# Nanobody mutations at the surface of a DsrE family protein

The target is a DsrE family protein from Actinomycetota. Its site lies mainly near the C-terminus, where a short helix leads through a loop into a strand. The binder is a 117-residue nanobody.

Target sequence: MNTVILTARDPLRAGDGPHAGRAARDLAVEGHEVVLVLLEDAVVLARAGHRDAVVLEEALHAGVQVLAEEDALERRAVPRVGEGVKTTGMSEVVDLLFGWSARQAWL

Starting nanobody: QVQLQESGGGLVQPGGSLRLSCAASGSTSSILYMGWYRQAPGKQRELVAAILPEGITYYADSVKGRFTISRDNAKNTVYLQMNSLKPEDTAVYYCTARLQFSEYNYWGQGTQVTVSS

In silico complex, binder last:
Amino acid sequence: MNTVILTARDPLRAGDGPHAGRAARDLAVEGHEVVLVLLEDAVVLARAGHRDAVVLEEALHAGVQVLAEEDALERRAVPRVGEGVKTTGMSEVVDLLFGWSARQAWL
Amino acid sequence: QVQLQESGGGLVQPGGSLRLSCAASGSTSSILYMGWYRQAPGKQRELVAAILPEGITYYADSVKGRFTISRDNAKNTVYLQMNSLKPEDTAVYYCTARLQFSEYNYWGQGTQVTVSS
């Protein structure tokens, strides 16, 4: 079963929701095919050398495909993404959202 | 289950404006995001604009700066404001919605937009 998890929030905010990267990792460990899409403020987690990148590294190790939206990266001055993270255009993101027969969660 | 009803299409001169509406009814609390597709005769259906959670919007390159998607959550209605219309915008415009936990999109019947002198 394909699952798409999307997030637009800085994953380091003190808060009240589950961390999208951890959720993606856990689903992949359970055998789901998972794509994690980072939008808006969430793309800062993808910065190469980010001190809290461990959550993305764990997700990538579990087999999660991690995508960071390129306009958001540019607007937030993230010039390089970490190893294993792919950049994507908004048109590809929307194709996933409207064109895929997959479960979707916005976290 | 949701039903989508488009309105606002019509005939307009080049450079003119139209505002399309898409009213959703039924299980509307489950809607994650909505969008507009269009299909011209002999062409594939293309995504024109989408409105996603957190105020995130998408526009096809061909309509950027001319079209604006917006929503009124109280009315469960999404709008497409189309300005500076060109003959190339002539198409049937379809509203679509994706519901939470659904693997399928819902579609309206379409509304014709014709840009002609």
């Amino acid at each position: 079963m394909n699952t798409v998890i999307l997030t637009a929030r800085d994953p380091l905010r003190a808060g009240d929701g589950p961390h999208a990267g951890r959720a993606a990792r856990d689903l992949a460990v359970e055998g789901h095919e998972v794509v994690l899409v980072l939008l808006e403020d969430a793309v800062v987690l993808a910065r190469a050398g980010h001190r809290d990148a461990v959550v993305l590294e764990e997700a990538l190790h579990a087999g999660v495909q991690v995508l960071a939206e390129e306009d958001a990266l540019e607007r937030r001055a993230v010039p390089r993404v970490g190893e294993g993270v792919k950049t994507t255009g908004m048109s590809e993101v929307v194709d996933l959202l409207f064109g895929w027969s997959a479960r979707q969660a916005w976290l | 289950q949701v039903q989508l009803q488009e309105s606002g299409g019509g005939l307009v001169q080049p450079g003119g404006s139209l505002r399309l509406s898409c009213a959703a009814s039924g299980s509307t609390s489950s809607i994650l995001y909505m969008g507009w597709y269009r299909q011209a005769p002999g062409k594939q259906r293309e995504l024109v604009a989408a409105i996603l959670p957190e105020g995130i919007t998408y526009y096809a390159d061909s309509v950027k700066g001319r079209f604006t998607i917006s929503r009124d959550n109280a009315k469960n209605t999404v709008y497409l404001q189309m300005n500076s219309l060109k003959p190339e915008d002539t198409a049937v415009y379809y509203c679509t919605a994706r519901l939470q936990f659904s693997e399928y999109n819902y579609w309206g019947q379409g509304t014709q937009v014709t840009v002609s002198s």

All structures and binding changes here are computed predictions, not experimental observations. Numbering runs sequentially along each chain, without an antibody scheme, and every mutation is in the binder. Each variant is built on, and compared with, the current lead, which is initially the starting nanobody.

## The loops around the target's L97 and W106

What P53L+R98L+E103L produces is much weaker predicted binding. In the current lead, binder P53 in CDR2 rests against target W106. In CDR3, R98 hydrogen-bonds to the backbone of the target's helix end and loop, while E103 makes a backbone hydrogen bond with target S101. The variant has no reliable pose. Leucine cannot replace arginine's hydrogen bonds, a plausible cost, though the mutations are not tested separately.

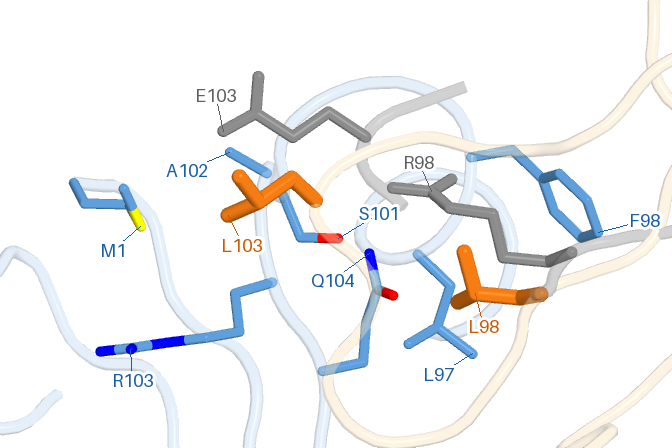
R98L and E103L near target L97, F98 and S101 to Q104, with old side chains gray, new ones orange and target residues blue. Here and below, any dashes link polar atoms that lie close in one sampled model; the text counts only contacts that most of the models share.

L52V appears, in the prediction, to impair binding. Binder L52 in CDR2 lies against target L97 and W106, and with valine the complex cannot be placed confidently. Valine is still hydrophobic but a carbon shorter, so reach may matter here.

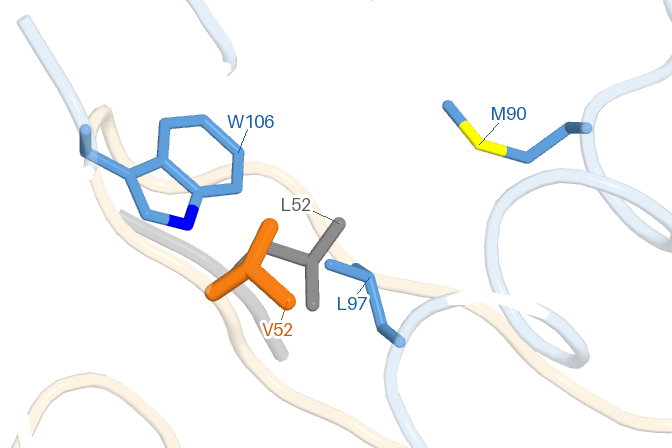
L52V beside target M90, L97 and W106.

What L32G+G35S+L52K does is sharply reduce predicted binding, again leaving no trustworthy pose. In CDR1, it removes the L32 side chain that meets target Q104 and adds a hydroxyl at G35, which only grazes target F98. In CDR2, it puts a charge where leucine meets a hydrophobic patch. Any of these could contribute.

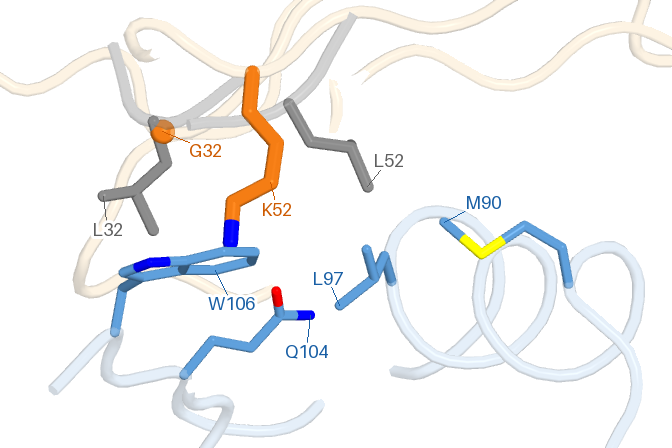
L52K and L32G, laid onto the earlier design's pose, with target M90, L97, Q104 and W106.

Y33L+L52I+N105G is predicted to be beneficial for binding, and becomes the current lead. Binder Y33 in CDR1 contacts target L97, F98 and Q104, with hydrogen bonds to Q104 and the L97 backbone; leucine keeps only the F98 contact. Binder I52 merely brushes the target, and G105 in CDR3 gives up asparagine's contact and backbone-directed hydrogen bond with target F98.

Elsewhere, binder L32 gains target A105, and binder R98 gains contact with target F98 and a hydrogen bond to Q104. Removing the bulky tyrosine may let these neighbours settle, but no single mutation can be credited.

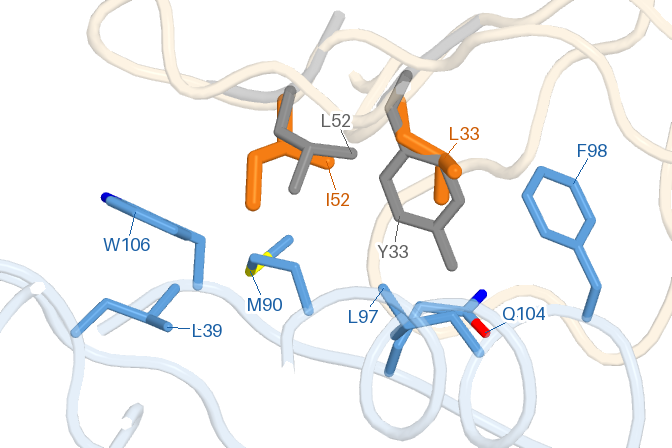
Y33L and L52I among target L39, M90, L97, F98, Q104 and W106.

## The target's strand and the start of its helix

Taken as a whole, L32F+Y58T+L99P may well bind far less tightly than the current lead in the model. Binder L32 covers target Q104, A105 and W106; phenylalanine trades A105 for L6. Binder Y58 in CDR2 spans target M90, S91 and V94, whereas threonine hydrogen-bonds to S91 but loses V94, which binder A50 picks up. Proline at CDR3 position 99 keeps the backbone hydrogen bond to target Q104. The contacts alone hardly explain so large a drop.

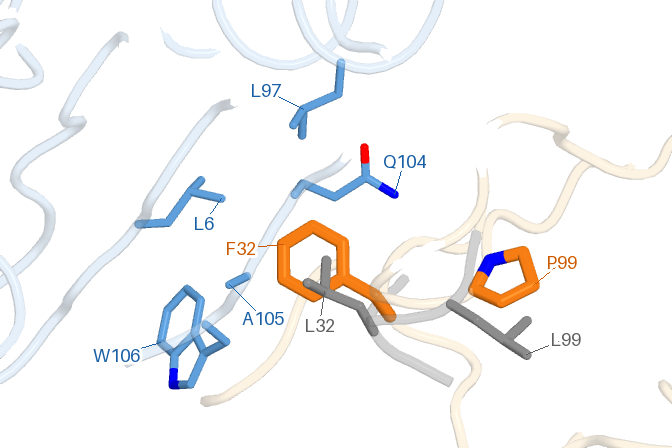
L32F and L99P with target L6, L97, Q104, A105 and W106.

Against the current lead, I56K+Y58N+L99N likely loses heavily on predicted binding, and no dependable pose emerges. Binder I56 in CDR2 nestles against target L39, E40, M90 and W106. Lysine might in principle pair with E40, but the rest of that patch is hydrophobic. Asparagine also replaces the ring at binder 58 and the leucine at 99, so the cause remains unresolved.

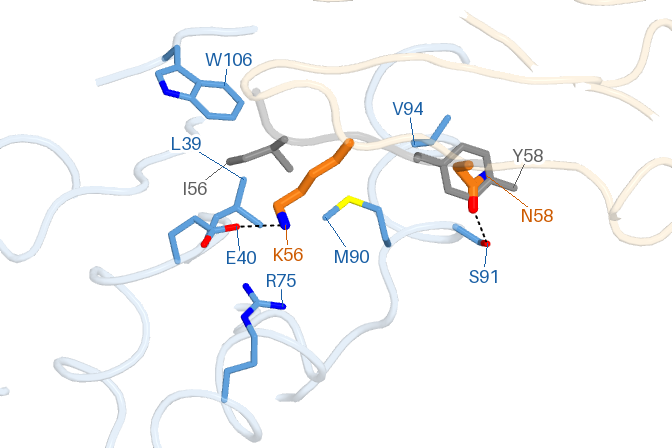
I56K and Y58N with target L39, E40, M90, S91, V94 and W106.

What S102D produces is essentially unaltered predicted binding, so it is not kept. This CDR3 position hydrogen-bonds to target Q104 through its backbone, which aspartate does as well as serine. Binder Q100 gains contact with target W106, without evident benefit.

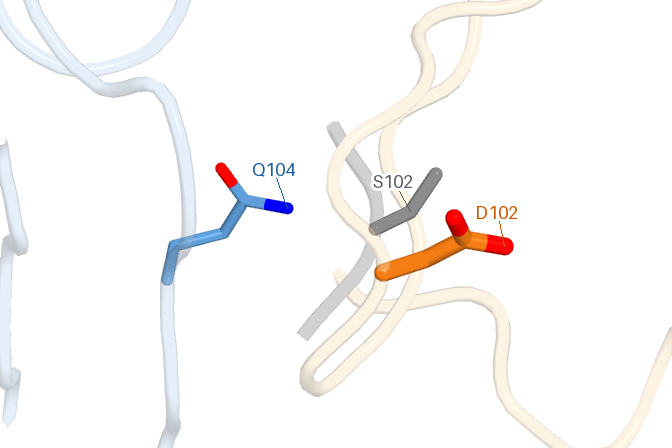
S102D beside target Q104.

L32S appears to impair binding in the model. Where leucine covers target Q104, A105 and W106, serine only skims Q104. Binder R98, L99 and S102 also lose their hydrogen bonds to target Q104. This single mutation suggests that the leucine both supplies hydrophobic contact and helps hold CDR3 against the strand.

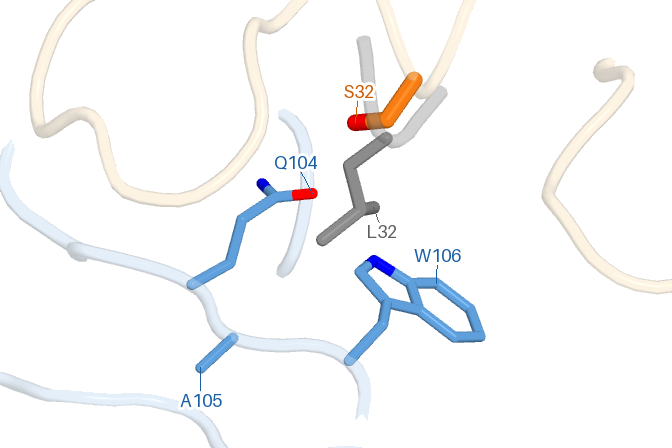
L32S facing target Q104, A105 and W106.

What P53L+Y58W+S102Y does is leave predicted binding about as it was, and the current lead stays. Binder L53 meets target W106 as proline does, and Y102 preserves the backbone bond to target Q104. Tryptophan at binder 58 covers the same target M90, S91 and V94 as tyrosine, adding a hydrogen bond to S91, and binder Q100 again reaches target W106. Another large aromatic seems acceptable on this helix face.

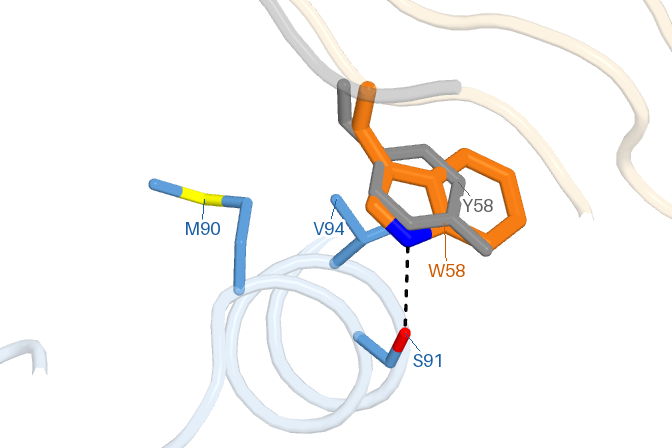
Y58W over target M90, S91 and V94.

L32G+L33A+Y58T is predicted to be detrimental relative to the current lead. Binder G32 has no lasting contact with the strand, A33 still touches target F98, and T58 keeps target M90 and V94 but not S91. Although binder A50 gains target V94, binder R98 loses hydrogen bonds to target S101 and Q104, and binder L99 loses its bond to Q104. This echoes L32S, though all three side chains shrink here.

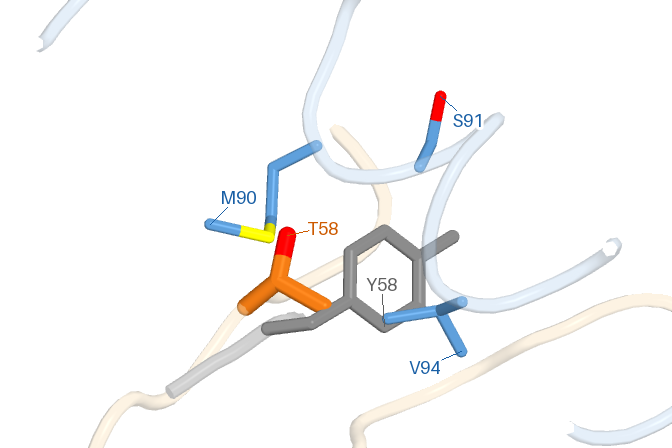
Y58T over target M90, S91 and V94.

## CDR3 and the CDR2 flank

Taken alone, G105Q may well bind far more tightly according to the prediction, and it becomes the current lead. Glycine makes no persistent contact, whereas glutamine lies against target F98. Binder Q100 also reaches target W106, but that contact appears in the neutral variants too. The likelier explanation is better cover of the F98 ring, perhaps with a steadier CDR3 once the flexible glycine is gone.

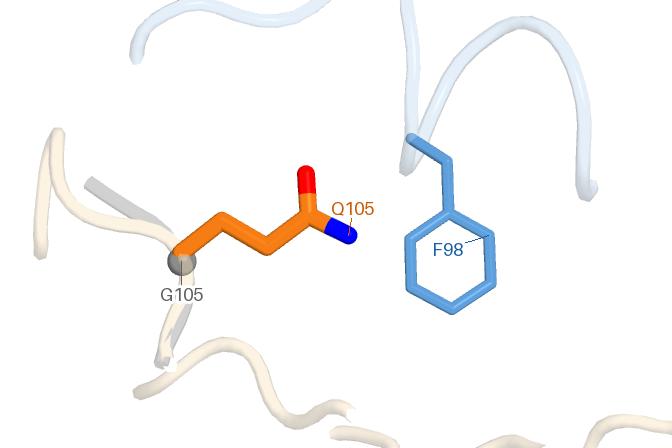
G105Q beside target F98.

Against the current lead, G35R+L99S+S102T likely loses by a wide margin on predicted binding. Binder G35 has no stable target contact, while L99 and S102 bond to target Q104 through their backbones. The variant yields no credible pose. Arginine may be too large for the space at position 35, but the contacts cannot establish that.

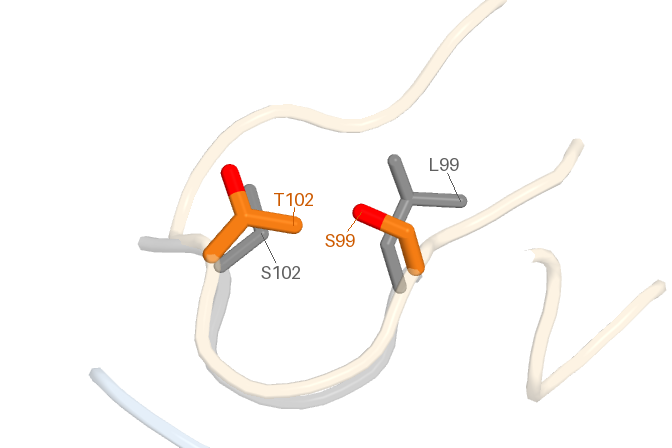
S102T and L99S, with no target residue close enough to be drawn.

What T57M produces is weaker predicted binding. Threonine and methionine at this CDR2 position both make only glancing contact with target M90, so the contacts do not explain the loss. Threonine's branched side chain may better support the local strand shape.

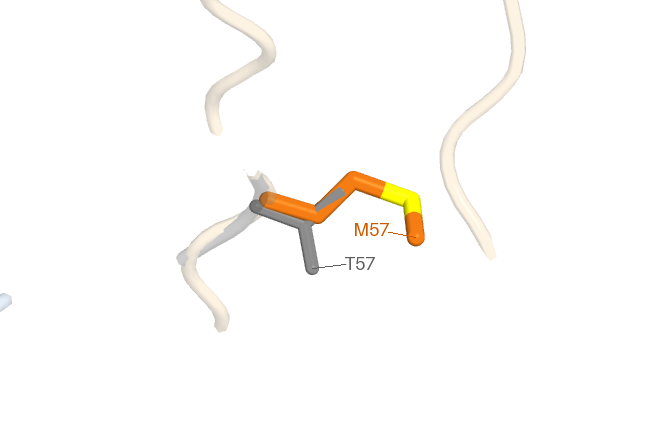
T57M, with no target residue near enough to be shown.

P53V+Y58R+F101I appears to impair predicted binding severely. Binder V53 retains target W106, but R58 loses target M90. At CDR3 position 101, isoleucine keeps the backbone pairing with target Q104 and loses phenylalanine's contact with target A105. Binder L32 also leaves target W106, and target V94 exchanges binder L47 for A50. Removing two aromatic rings plausibly thins the hydrophobic cover.

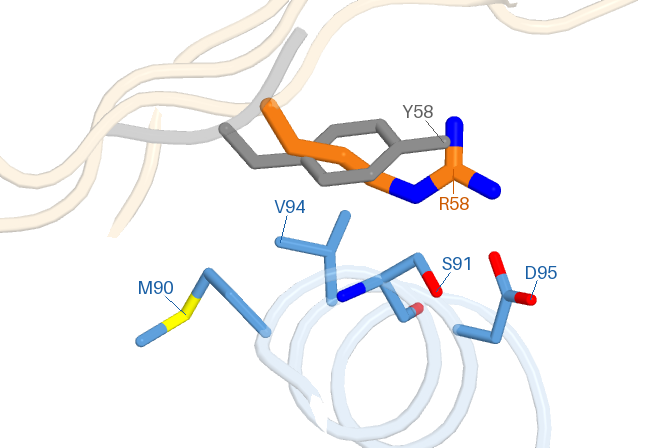
Y58R with target M90, S91, V94 and D95.

What I56L+R98P+L99F does is greatly reduce predicted binding. Binder L56 keeps target E40 but loses L39 and M90. Proline at binder 98 still touches target F98 and Q104, but cannot make arginine's hydrogen bonds to Q104 and the backbones of L97, S101 and A102. Binder F99 loses the bond to target Q104, and binder L32 and L47 shed contacts too. The missing arginine is a strong suspect, though not an isolated one.

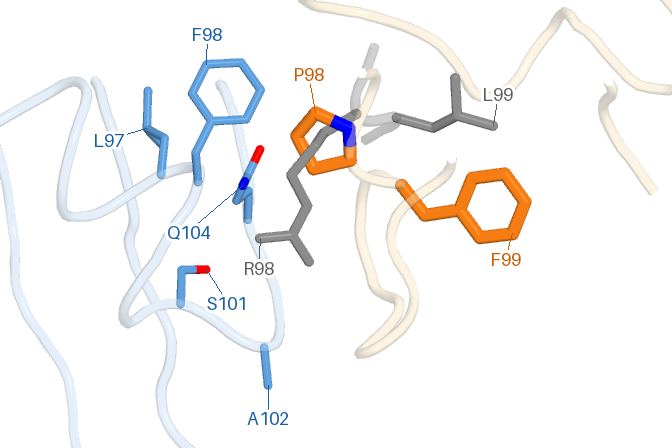
R98P and L99F with target L97, F98, S101, A102 and Q104.

## CDR1 and the tip of CDR3

L33I+I52L+F101Y is likely beneficial for binding in the model, and becomes the current lead. Binder L33 contacts target L97 and F98; isoleucine adds V94, which binder A50 also reaches. Position 52 returns to leucine and still touches the target only lightly. Binder Y101 keeps phenylalanine's contact with target A105 and its backbone pairing with Q104, adding a backbone hydrogen bond to target R103. Fuller helix cover and firmer strand pairing could both contribute.

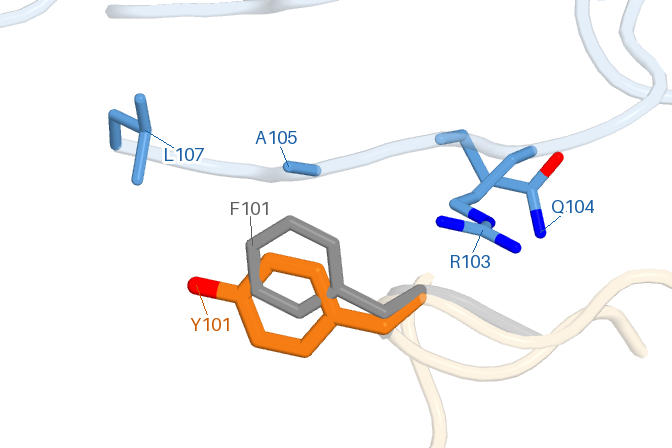
F101Y alongside target R103, Q104, A105 and L107.

Taken together, L32G+I56V+Y101F may well bind much less tightly than the current lead, by the prediction. Leucine at binder 32 contacts target L6 and Q104 to W106, whereas glycine scarcely reaches Q104. Valine at 56 loses target L39 and only brushes E40 and M90. Binder F101 keeps target A105 but loses the bonds to R103 and Q104, and binder R98 and L99 also let go of Q104. A new contact between binder L52 and target L97 does not compensate. Phenylalanine pairs with Q104 in earlier leads, so losing L32 may be the larger problem.

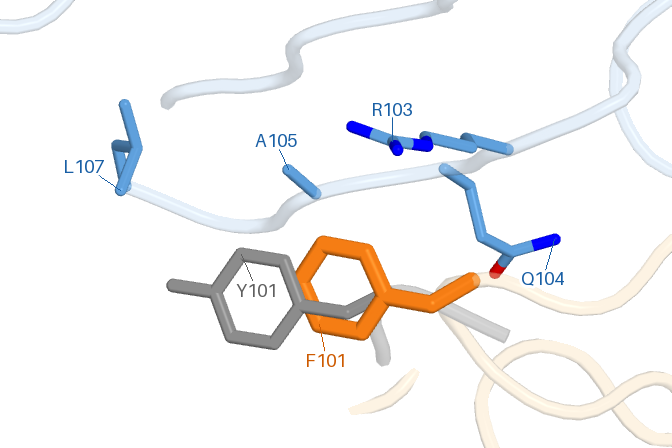
Y101F alongside target R103, Q104, A105 and L107.

## The whole interface

The best design overall comes from L33I+I52L+F101Y and differs from the start by Y33I+F101Y+N105Q. Its predicted binding is far better than the starting nanobody's, and its interface is modelled with confidence.

Final nanobody: QVQLQESGGGLVQPGGSLRLSCAASGSTSSILIMGWYRQAPGKQRELVAAILPEGITYYADSVKGRFTISRDNAKNTVYLQMNSLKPEDTAVYYCTARLQYSEYQYWGQGTQVTVSS

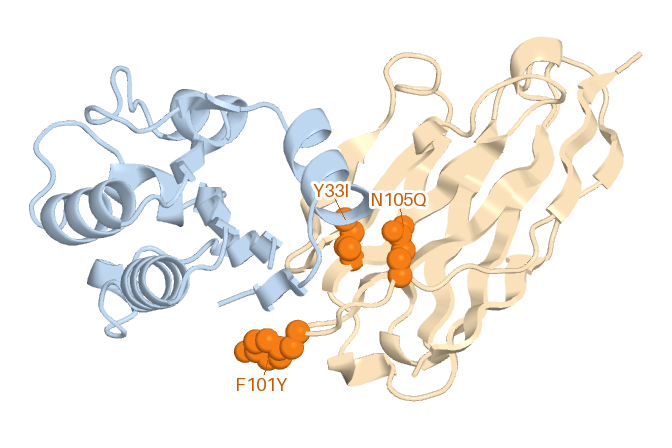
The final complex, with the target pale blue, the binder pale orange and side chains that differ from the start as orange spheres.

The predictions favor close, largely hydrophobic cover of the target's helix. Target F98 is surrounded by binder I33, framework residues Y37 and L47, and CDR3 residues T96, R98 and Q105. Glutamine over glycine at 105 is the clearest single gain. A large aromatic at binder 58 suits target M90, S91 and V94, while isoleucine at 56 fits against target L39, E40 and M90. Leucine and isoleucine both appear in leads at binder 52.

Along the target's loop and strand, the predictions favor leucine at binder 32 and arginine at 98, whose hydrogen bonds reach the loop backbone and Q104. Binder residues 99 to 102 supply hydrogen bonds to the strand, mostly involving backbone atoms, with an aromatic at 101 over target A105. Binder E103 adds a salt bridge to target R103, and position 102 tolerates varied side chains.

The predictions argue against shrinking binder 32 or 52, and against methionine at 57. Replacing binder R98, or putting charged residues at 35, 52, 56 or 58, also looks unfavorable, although that evidence comes only from combined mutations.